Editing a nanobody against a Lysobacter tetratricopeptide repeat protein

Our target is a tetratricopeptide repeat protein from Lysobacter: MTNYYLRQQLDSAIEEINSGSCSVAKGILEPLIRLLVPEAIYLYSTFSVADSESDADFEMRSVSLLNDAAMLGYAPAMYALGTHYESGDVIDRDMNRAEILFSSAAAQGHMRSKFRYGLILLDDQRENSRDKAKSLIREAAEGGVEDAADFLKELEQ

The binder starts as this 123-residue nanobody: QVQLQESGGGLVQAGGSLRLSCTTSGLKISRYAMSWFRQAPGEEREFVGAISWRYGLIDYADSVKGRFTISRDNAKNTFYLQMNSLKTEDTAVYYCAAQRGSAIIRGNQYRYWGQGTQVTVSS

Here is the predicted structure of the unmutated complex.
């Protein structure tokens, strides 16, 4: 499967998700998921086909897919799974796992993960954490993360 | 028993403002993608805007960008639509909708819907 064909299929699935044609999007993604394409696994974690599953079943499937995509190194999935561990809403809260996931995604340039990881480091009493934290938050703000920009603005007041 | 209840609709003159509220029970809005839709008489329901709380994703229909703002108050379990610079073409029944997940969906694929609240903008 060529990079061009794969990108076309992923873009088509994204377009169908955005239009609300989630059954069509699922059909596009299923063969890619079987091939362990990380973005396809991630995309299927983000939606449900109406009336096909309960909210509880969706949450279980979504977290499982996020874990699979994160284990394959996909930064958006690492970020999403990190937010689940941070909140403890669906799975038990685990800030150590959240930090690992955010730091790994941040290392790949994921801007929202830089912000989340920076916030964790600001709360950390380890040496040199504050300078690294401020750098990460500034990078996220410069990369368009509005929450990070707002946070820096409040810090300077 | 998930319920969504819209309020805050009414009659307003063009150029005016209204704030709609969507109060929820049986779900925590912090776990959901929350969306506003509207429907004018004889037309199909159209997307207005949505927020996915976990990933900070917000999307608006082009026709309302810069005039409408979506927000929420998780403590009150309430989702808001602030409508400024209202136009007569904004006249519609406004619906809130909720779907668990991180995707913002512009179509009618949401699992939970409110009953709607009427907004009428007079010239």

Every structure here is a prediction, and every verdict on binding is drawn from those structures without any measurement. Residues are numbered straight along each chain, with no antibody numbering scheme.

Let's look at the site, a surface of helices and loops with several acidic side chains. Target D55 takes hydrogen bonds from binder Y32 and Y112 and a salt bridge from binder R111. Target E59 pairs with binder R100, and target D89 with binder R31. The binder's CDR3 loop bonds backbone to backbone, through S102 and A103 to target T46 and through R106 to target N18. In CDR2, binder Y55 rests against target Y79 and A80. Each trial edits the best binder so far, which we call the baseline.

Trial 1 is I104T, in CDR3, and predicted affinity decreases sharply. The isoleucine only grazes target N18, yet with a smaller, polar threonine the binder cannot be placed reliably. So faint a contact doesn't explain the loss; perhaps the isoleucine supports the loop's own shape.

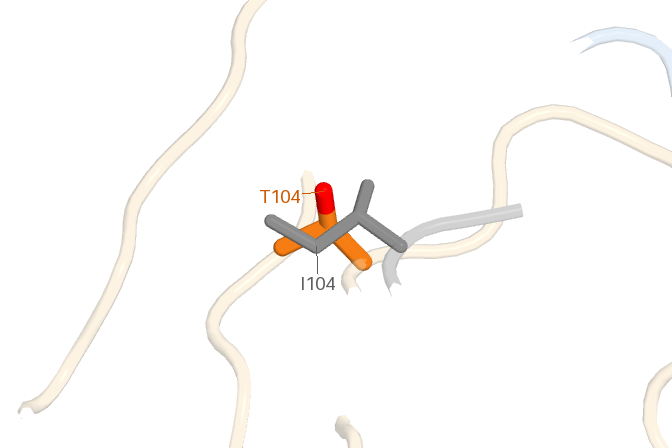
I104T laid onto the baseline pose, with the old side chain gray and the new one orange; target residues, blue in these close-ups, are too distant to appear here. These views use one predicted model apiece and draw its polar contacts as dashes; only those that persist from model to model count as bonds in the text.

Trial 2 makes the neighboring edit A103V, which is strongly disfavored by the calculation. The alanine lies against target T46 and shares a backbone hydrogen bond with it, while valine leaves no dependable pose. Where backbones come this close, there is probably little room for a branched side chain.

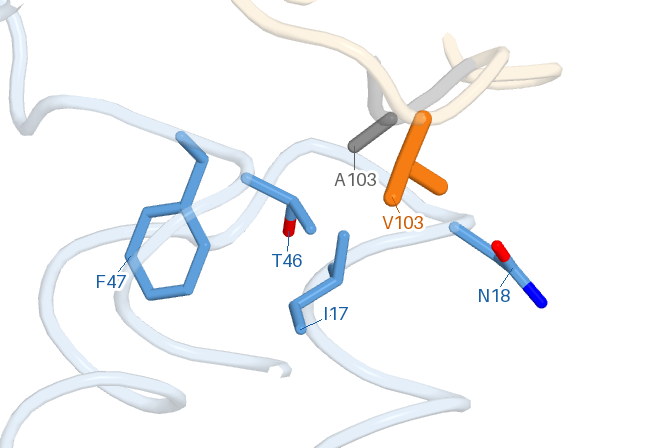
A103V with target I17, N18, T46 and F47.

In trial 3, I104E is predicted to bind far more weakly. The light touch on target N18 gives way to an uncertain placement of the whole binder. A charge is costly in a hydrophobic spot, which may be what this position is.

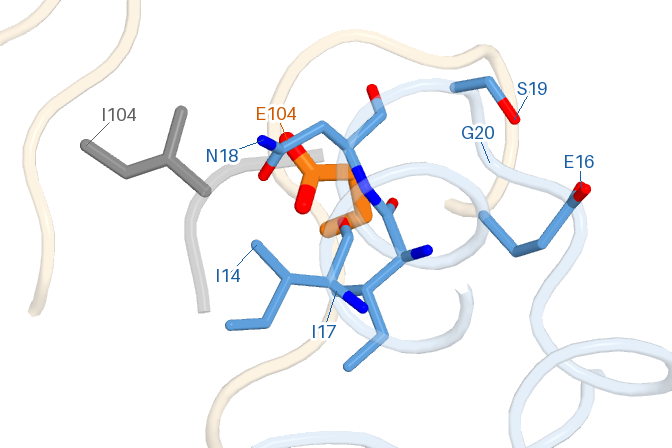
I104E laid onto the baseline pose, near target I14, E16, I17 and N18.

Trial 4 combines G101P+Q109S, both in CDR3, and the pair is predicted to be very damaging. Binder G101 brushes target T46 and F58, while binder Q109 sits against target G20 and hydrogen-bonds to its backbone. The variant has no convincing pose. Proline may restrict the loop and serine may fall short of G20, but we cannot separate their effects.

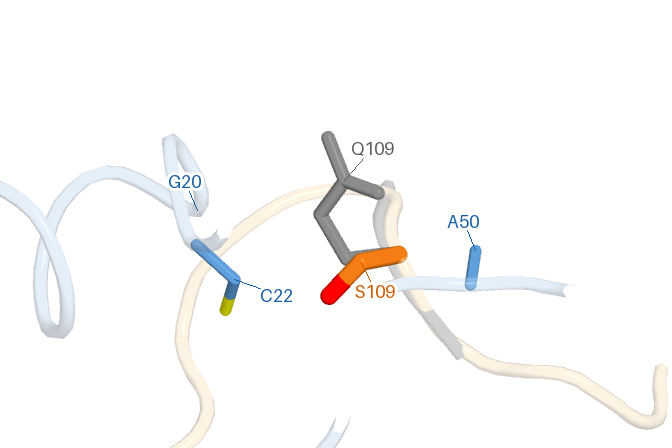
Q109S laid onto the baseline pose, with target G20, C22 and A50.

Trial 5 moves to CDR2 with G56D, and predicted affinity increases. The glycine's backbone hydrogen bond to target R112 is replaced by a salt bridge from aspartate to target R116, so an acid seems to suit this basic corner. Elsewhere, binder R54 pairs with target E59, binder I105 settles against target G20, and the backbone of binder Y55 switches from target R112 to Y79. We carry G56D forward.

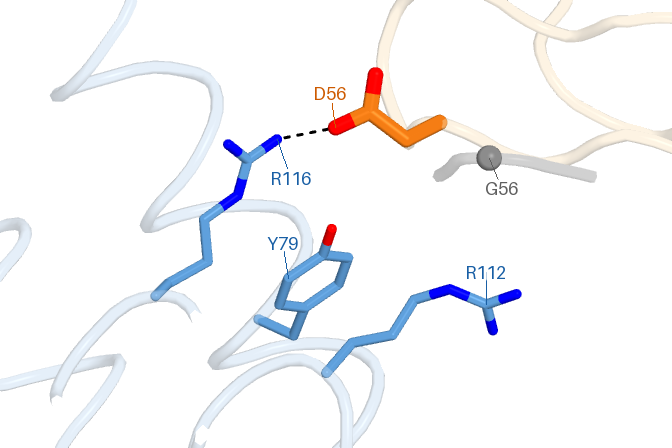
G56D with target Y79, R112 and R116.

With A103G in CDR3, trial 6 is predicted to bind much more weakly. Glycine could still make the backbone bond to target T46, but it lacks alanine's methyl group and is more flexible, and no reliable pose emerges. Taken with valine, this suggests a snug fit for alanine.

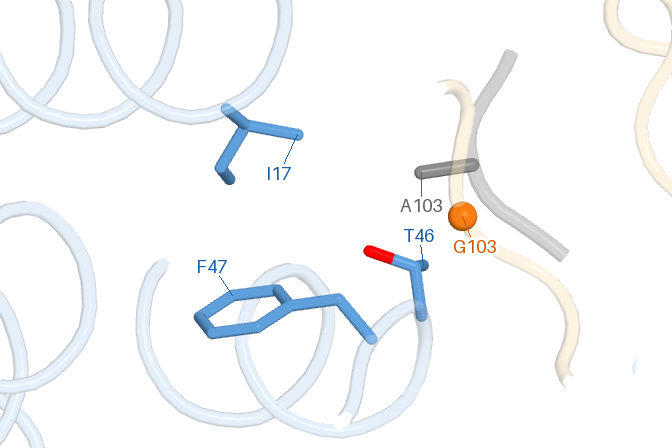
A103G with target I17, T46 and F47.

Trial 7, Y55H in CDR2, is disfavored by the calculation. Tyrosine rests on target A80 and bonds through its backbone to target Y79; histidine touches both but loses the bond. Binder R54 also gives up target E59 and H84, although binder R31 and R111 gain salt bridges. The larger ring may seat CDR2 better against this helix.

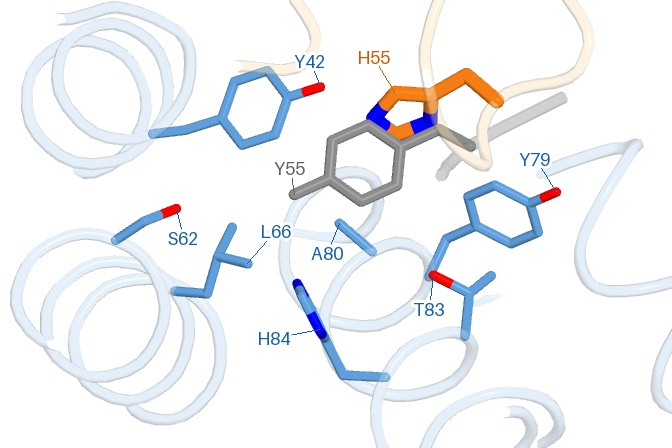
Y55H among target residues including Y42, Y79, A80, T83 and H84.

Trial 8 stays in CDR2 with W53E, which is predicted to be advantageous. Neither tryptophan nor glutamate holds a lasting contact with the target, so any explanation is indirect. Target E59 trades binder R54 for binder R31 and R100, and binder R111 reaches the backbone of the target's own E53. Binder R31 loses its salt bridge to target D89, and binder Y55 its bond to target Y79, so that bond appears dispensable. W53E joins G56D in the baseline.

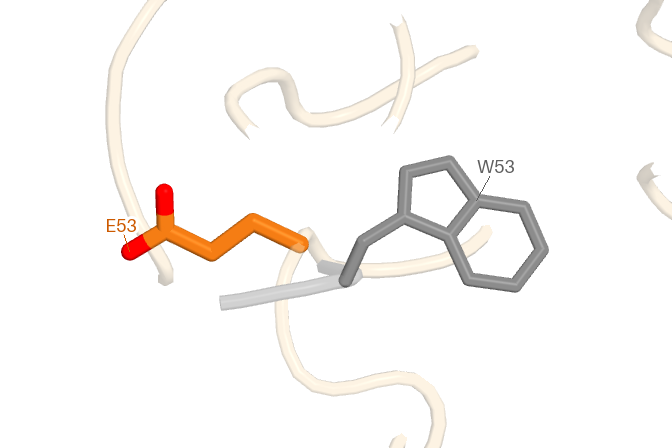
W53E, with no target residue near enough to draw.

For trial 9 we have S102A+I105L in CDR3, and predicted affinity decreases greatly. Alanine keeps serine's backbone bond to target T46 and adds packing there. Leucine leans on target I17, where isoleucine had skimmed target I17 through G20 and C22. These contacts look harmless and do not account for the result.

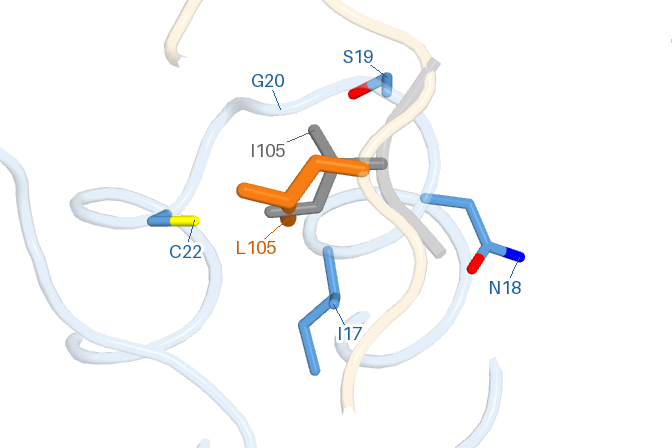
I105L with target I17, N18, S19, G20 and C22.

Trial 10 is S52N+S102A, spanning CDR2 and CDR3, and it is predicted to bind more tightly. Binder position 52 has no persistent target contact before or after. Alanine again adds packing to the backbone bond with target T46, while binder R54 gains a hydrogen bond to target Y42 and binder R31 loses its bond to the backbone of target D89. Neither edit can take the credit alone, though I105L now looks the likelier cause of the loss in trial 9. Both S52N and S102A enter the baseline.

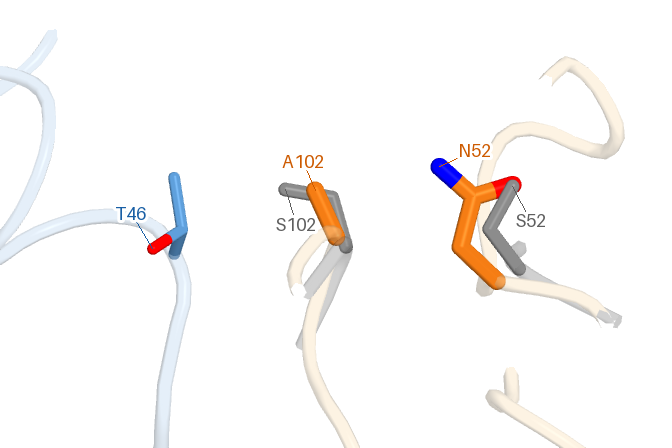
S52N+S102A with target T46.

In trial 11, the CDR3 pair I104V+G107Y is heavily disfavored by the calculation. Binder I104 lightly touches target I17 and N18, and binder G107 skirts target N18, S19 and G20. After the edits, the pose is uncertain. A bulky ring in place of glycine could crowd or distort the loop, but the shorter valine may contribute too.

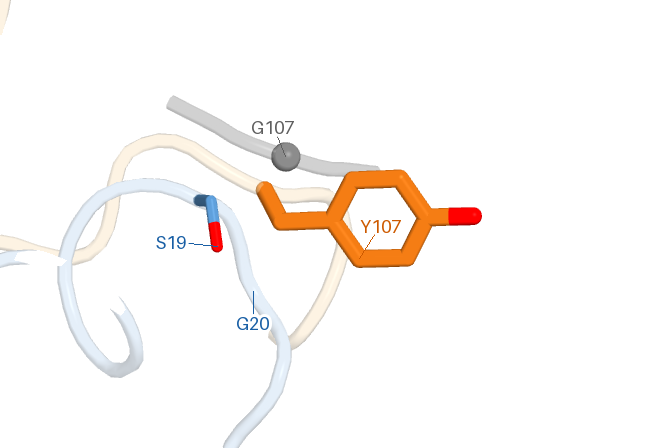
G107Y with target S19 and G20.

Trial 12 brings Y32Q+I104V, in CDR1 and CDR3, and is predicted to bind far more weakly. Tyrosine both hydrogen-bonds to and lies against target D55, whereas glutamine holds no stable contact. Valine grazes target I17 and N18 as isoleucine did. The binder shifts, its R54 moving from target Y42 to T83 and H84, and its R111 losing the bond to target A50. Losing the tyrosine plausibly loosens an anchor.

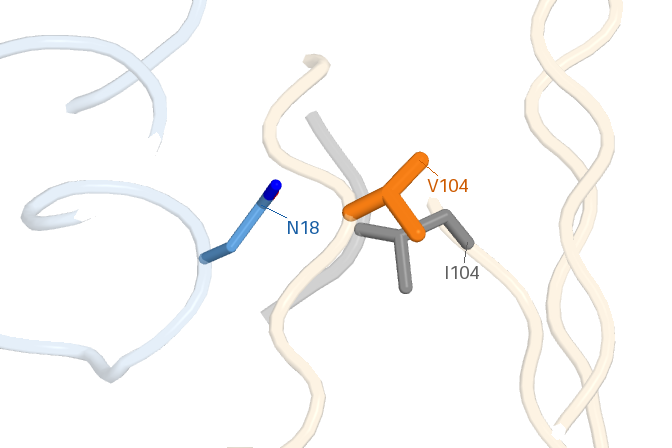
I104V with target N18.

Trial 13, G107N+R111K in CDR3, is predicted to be severely damaging. Lysine keeps the salt bridge to target D55 but loses arginine's packing on target A50 and its hydrogen bonds to the backbone of target A50 and E53. Asparagine presses on target G20, which glycine only brushed. The pose moves, breaking the backbone bond from binder A102 to target T46 and bringing binder E53 near the like-charged target D147. Arginine's broad, hydrogen-bonding head may matter beyond its charge, though either edit could drive the shift.

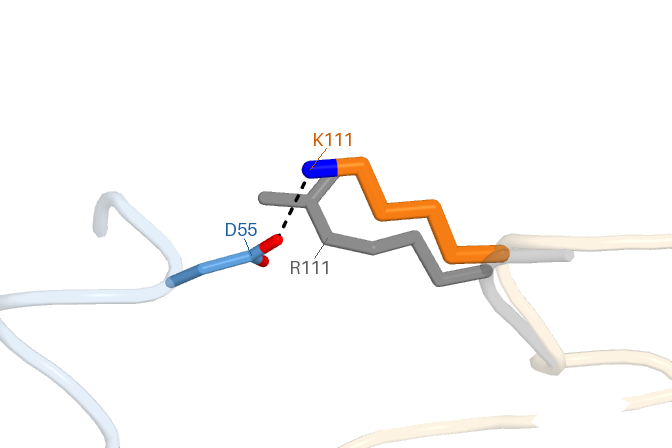
R111K with target D55, the old binder laid onto the new pose.

Trial 14 tests I104M in CDR3, and predicted affinity decreases steeply. Methionine grazes target I17 and T46 instead of I17 and N18. The binder shifts, its R100 losing packing against target D55 and F58 and its R54 losing the bond to target Y42. Being hydrophobic is apparently not enough here; shape seems to count too.

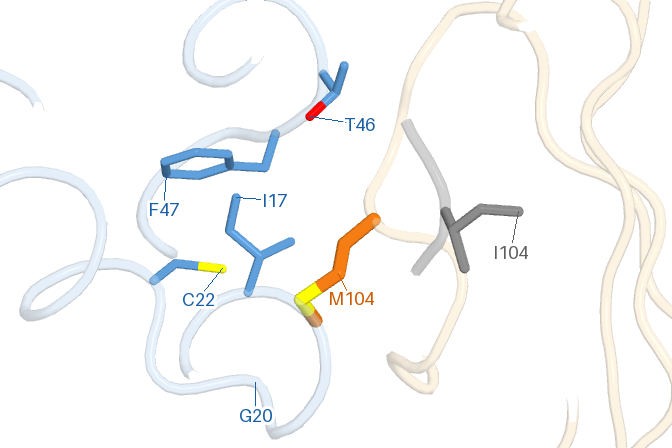
I104M with target I17, G20, C22, T46 and F47, the old binder laid onto the new pose.

In trial 15, the CDR3 edit R106S is strongly disfavored by the calculation. The arginine bonds backbone to backbone with target N18, as serine could in principle, yet the variant finds no trustworthy pose. That contact leaves the loss unexplained, though the side chain may support the loop or complement the target's negative charge.

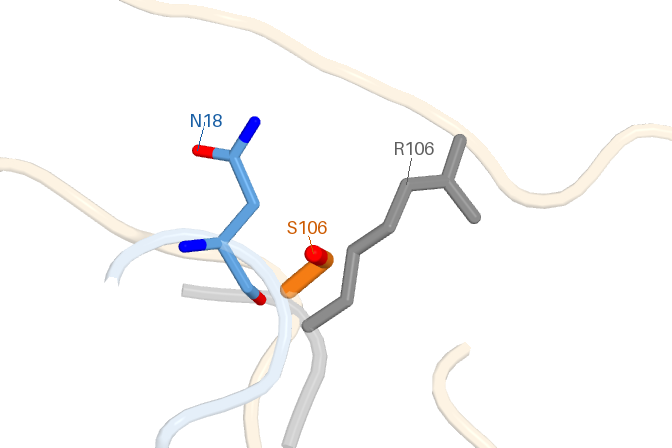
R106S laid onto the baseline pose, with target N18.

Trial 16 takes I104V alone, and it is predicted to bind more weakly. Valine, just a carbon shorter, keeps the faint touch on target N18 and loses that on I17, again suggesting a need for isoleucine's exact shape. The loss is smaller than in trials 11 and 12, so G107Y and Y32Q probably each added harm of their own.

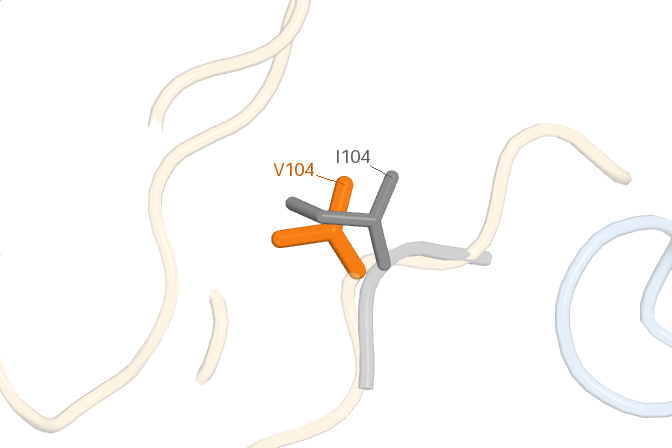
I104V, with no target residue near enough to draw.

The best design overall carries S52N+W53E+G56D+S102A, has a confidently modelled interface, and is predicted to bind much more tightly than the start: QVQLQESGGGLVQAGGSLRLSCTTSGLKISRYAMSWFRQAPGEEREFVGAINERYDLIDYADSVKGRFTISRDNAKNTFYLQMNSLKTEDTAVYYCAAQRGAAIIRGNQYRYWGQGTQVTVSS

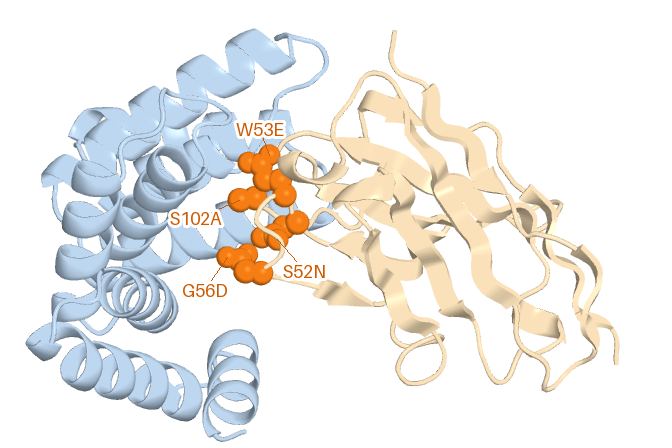
The final complex, with the target pale blue, the binder pale orange and the side chains that differ from the start as orange spheres.

So what does this target want from a binder? At the acidic center of the site, the predictions favor arginines and tyrosines: binder R31 and R100 at target E59, and binder Y32, R111 and Y112 around target D55. Against target T46 they favor a close backbone approach with small side chains, alanine at binder 103 and, tested only alongside other edits, at 102. Binder R106 and Q109 hold the same loop against target N18 and G20.

In CDR2, the predictions favor tyrosine over histidine at 55 and aspartate at 56, near target R112 and R116, although the final model has that aspartate on R112 without the salt bridge to R116. Glutamate at binder 53 is favored without a steady contact, and asparagine at 52 comes along with no separate evidence.

What the predictions disfavor is nearly every other disturbance of CDR3 we have seen: growing or shrinking A103, replacing I104, shortening R106, and the paired edits involving G101, I105, G107, Q109 or R111. Several of those binder residues hardly touch the target, so a light contact is no assurance that a position is free to change.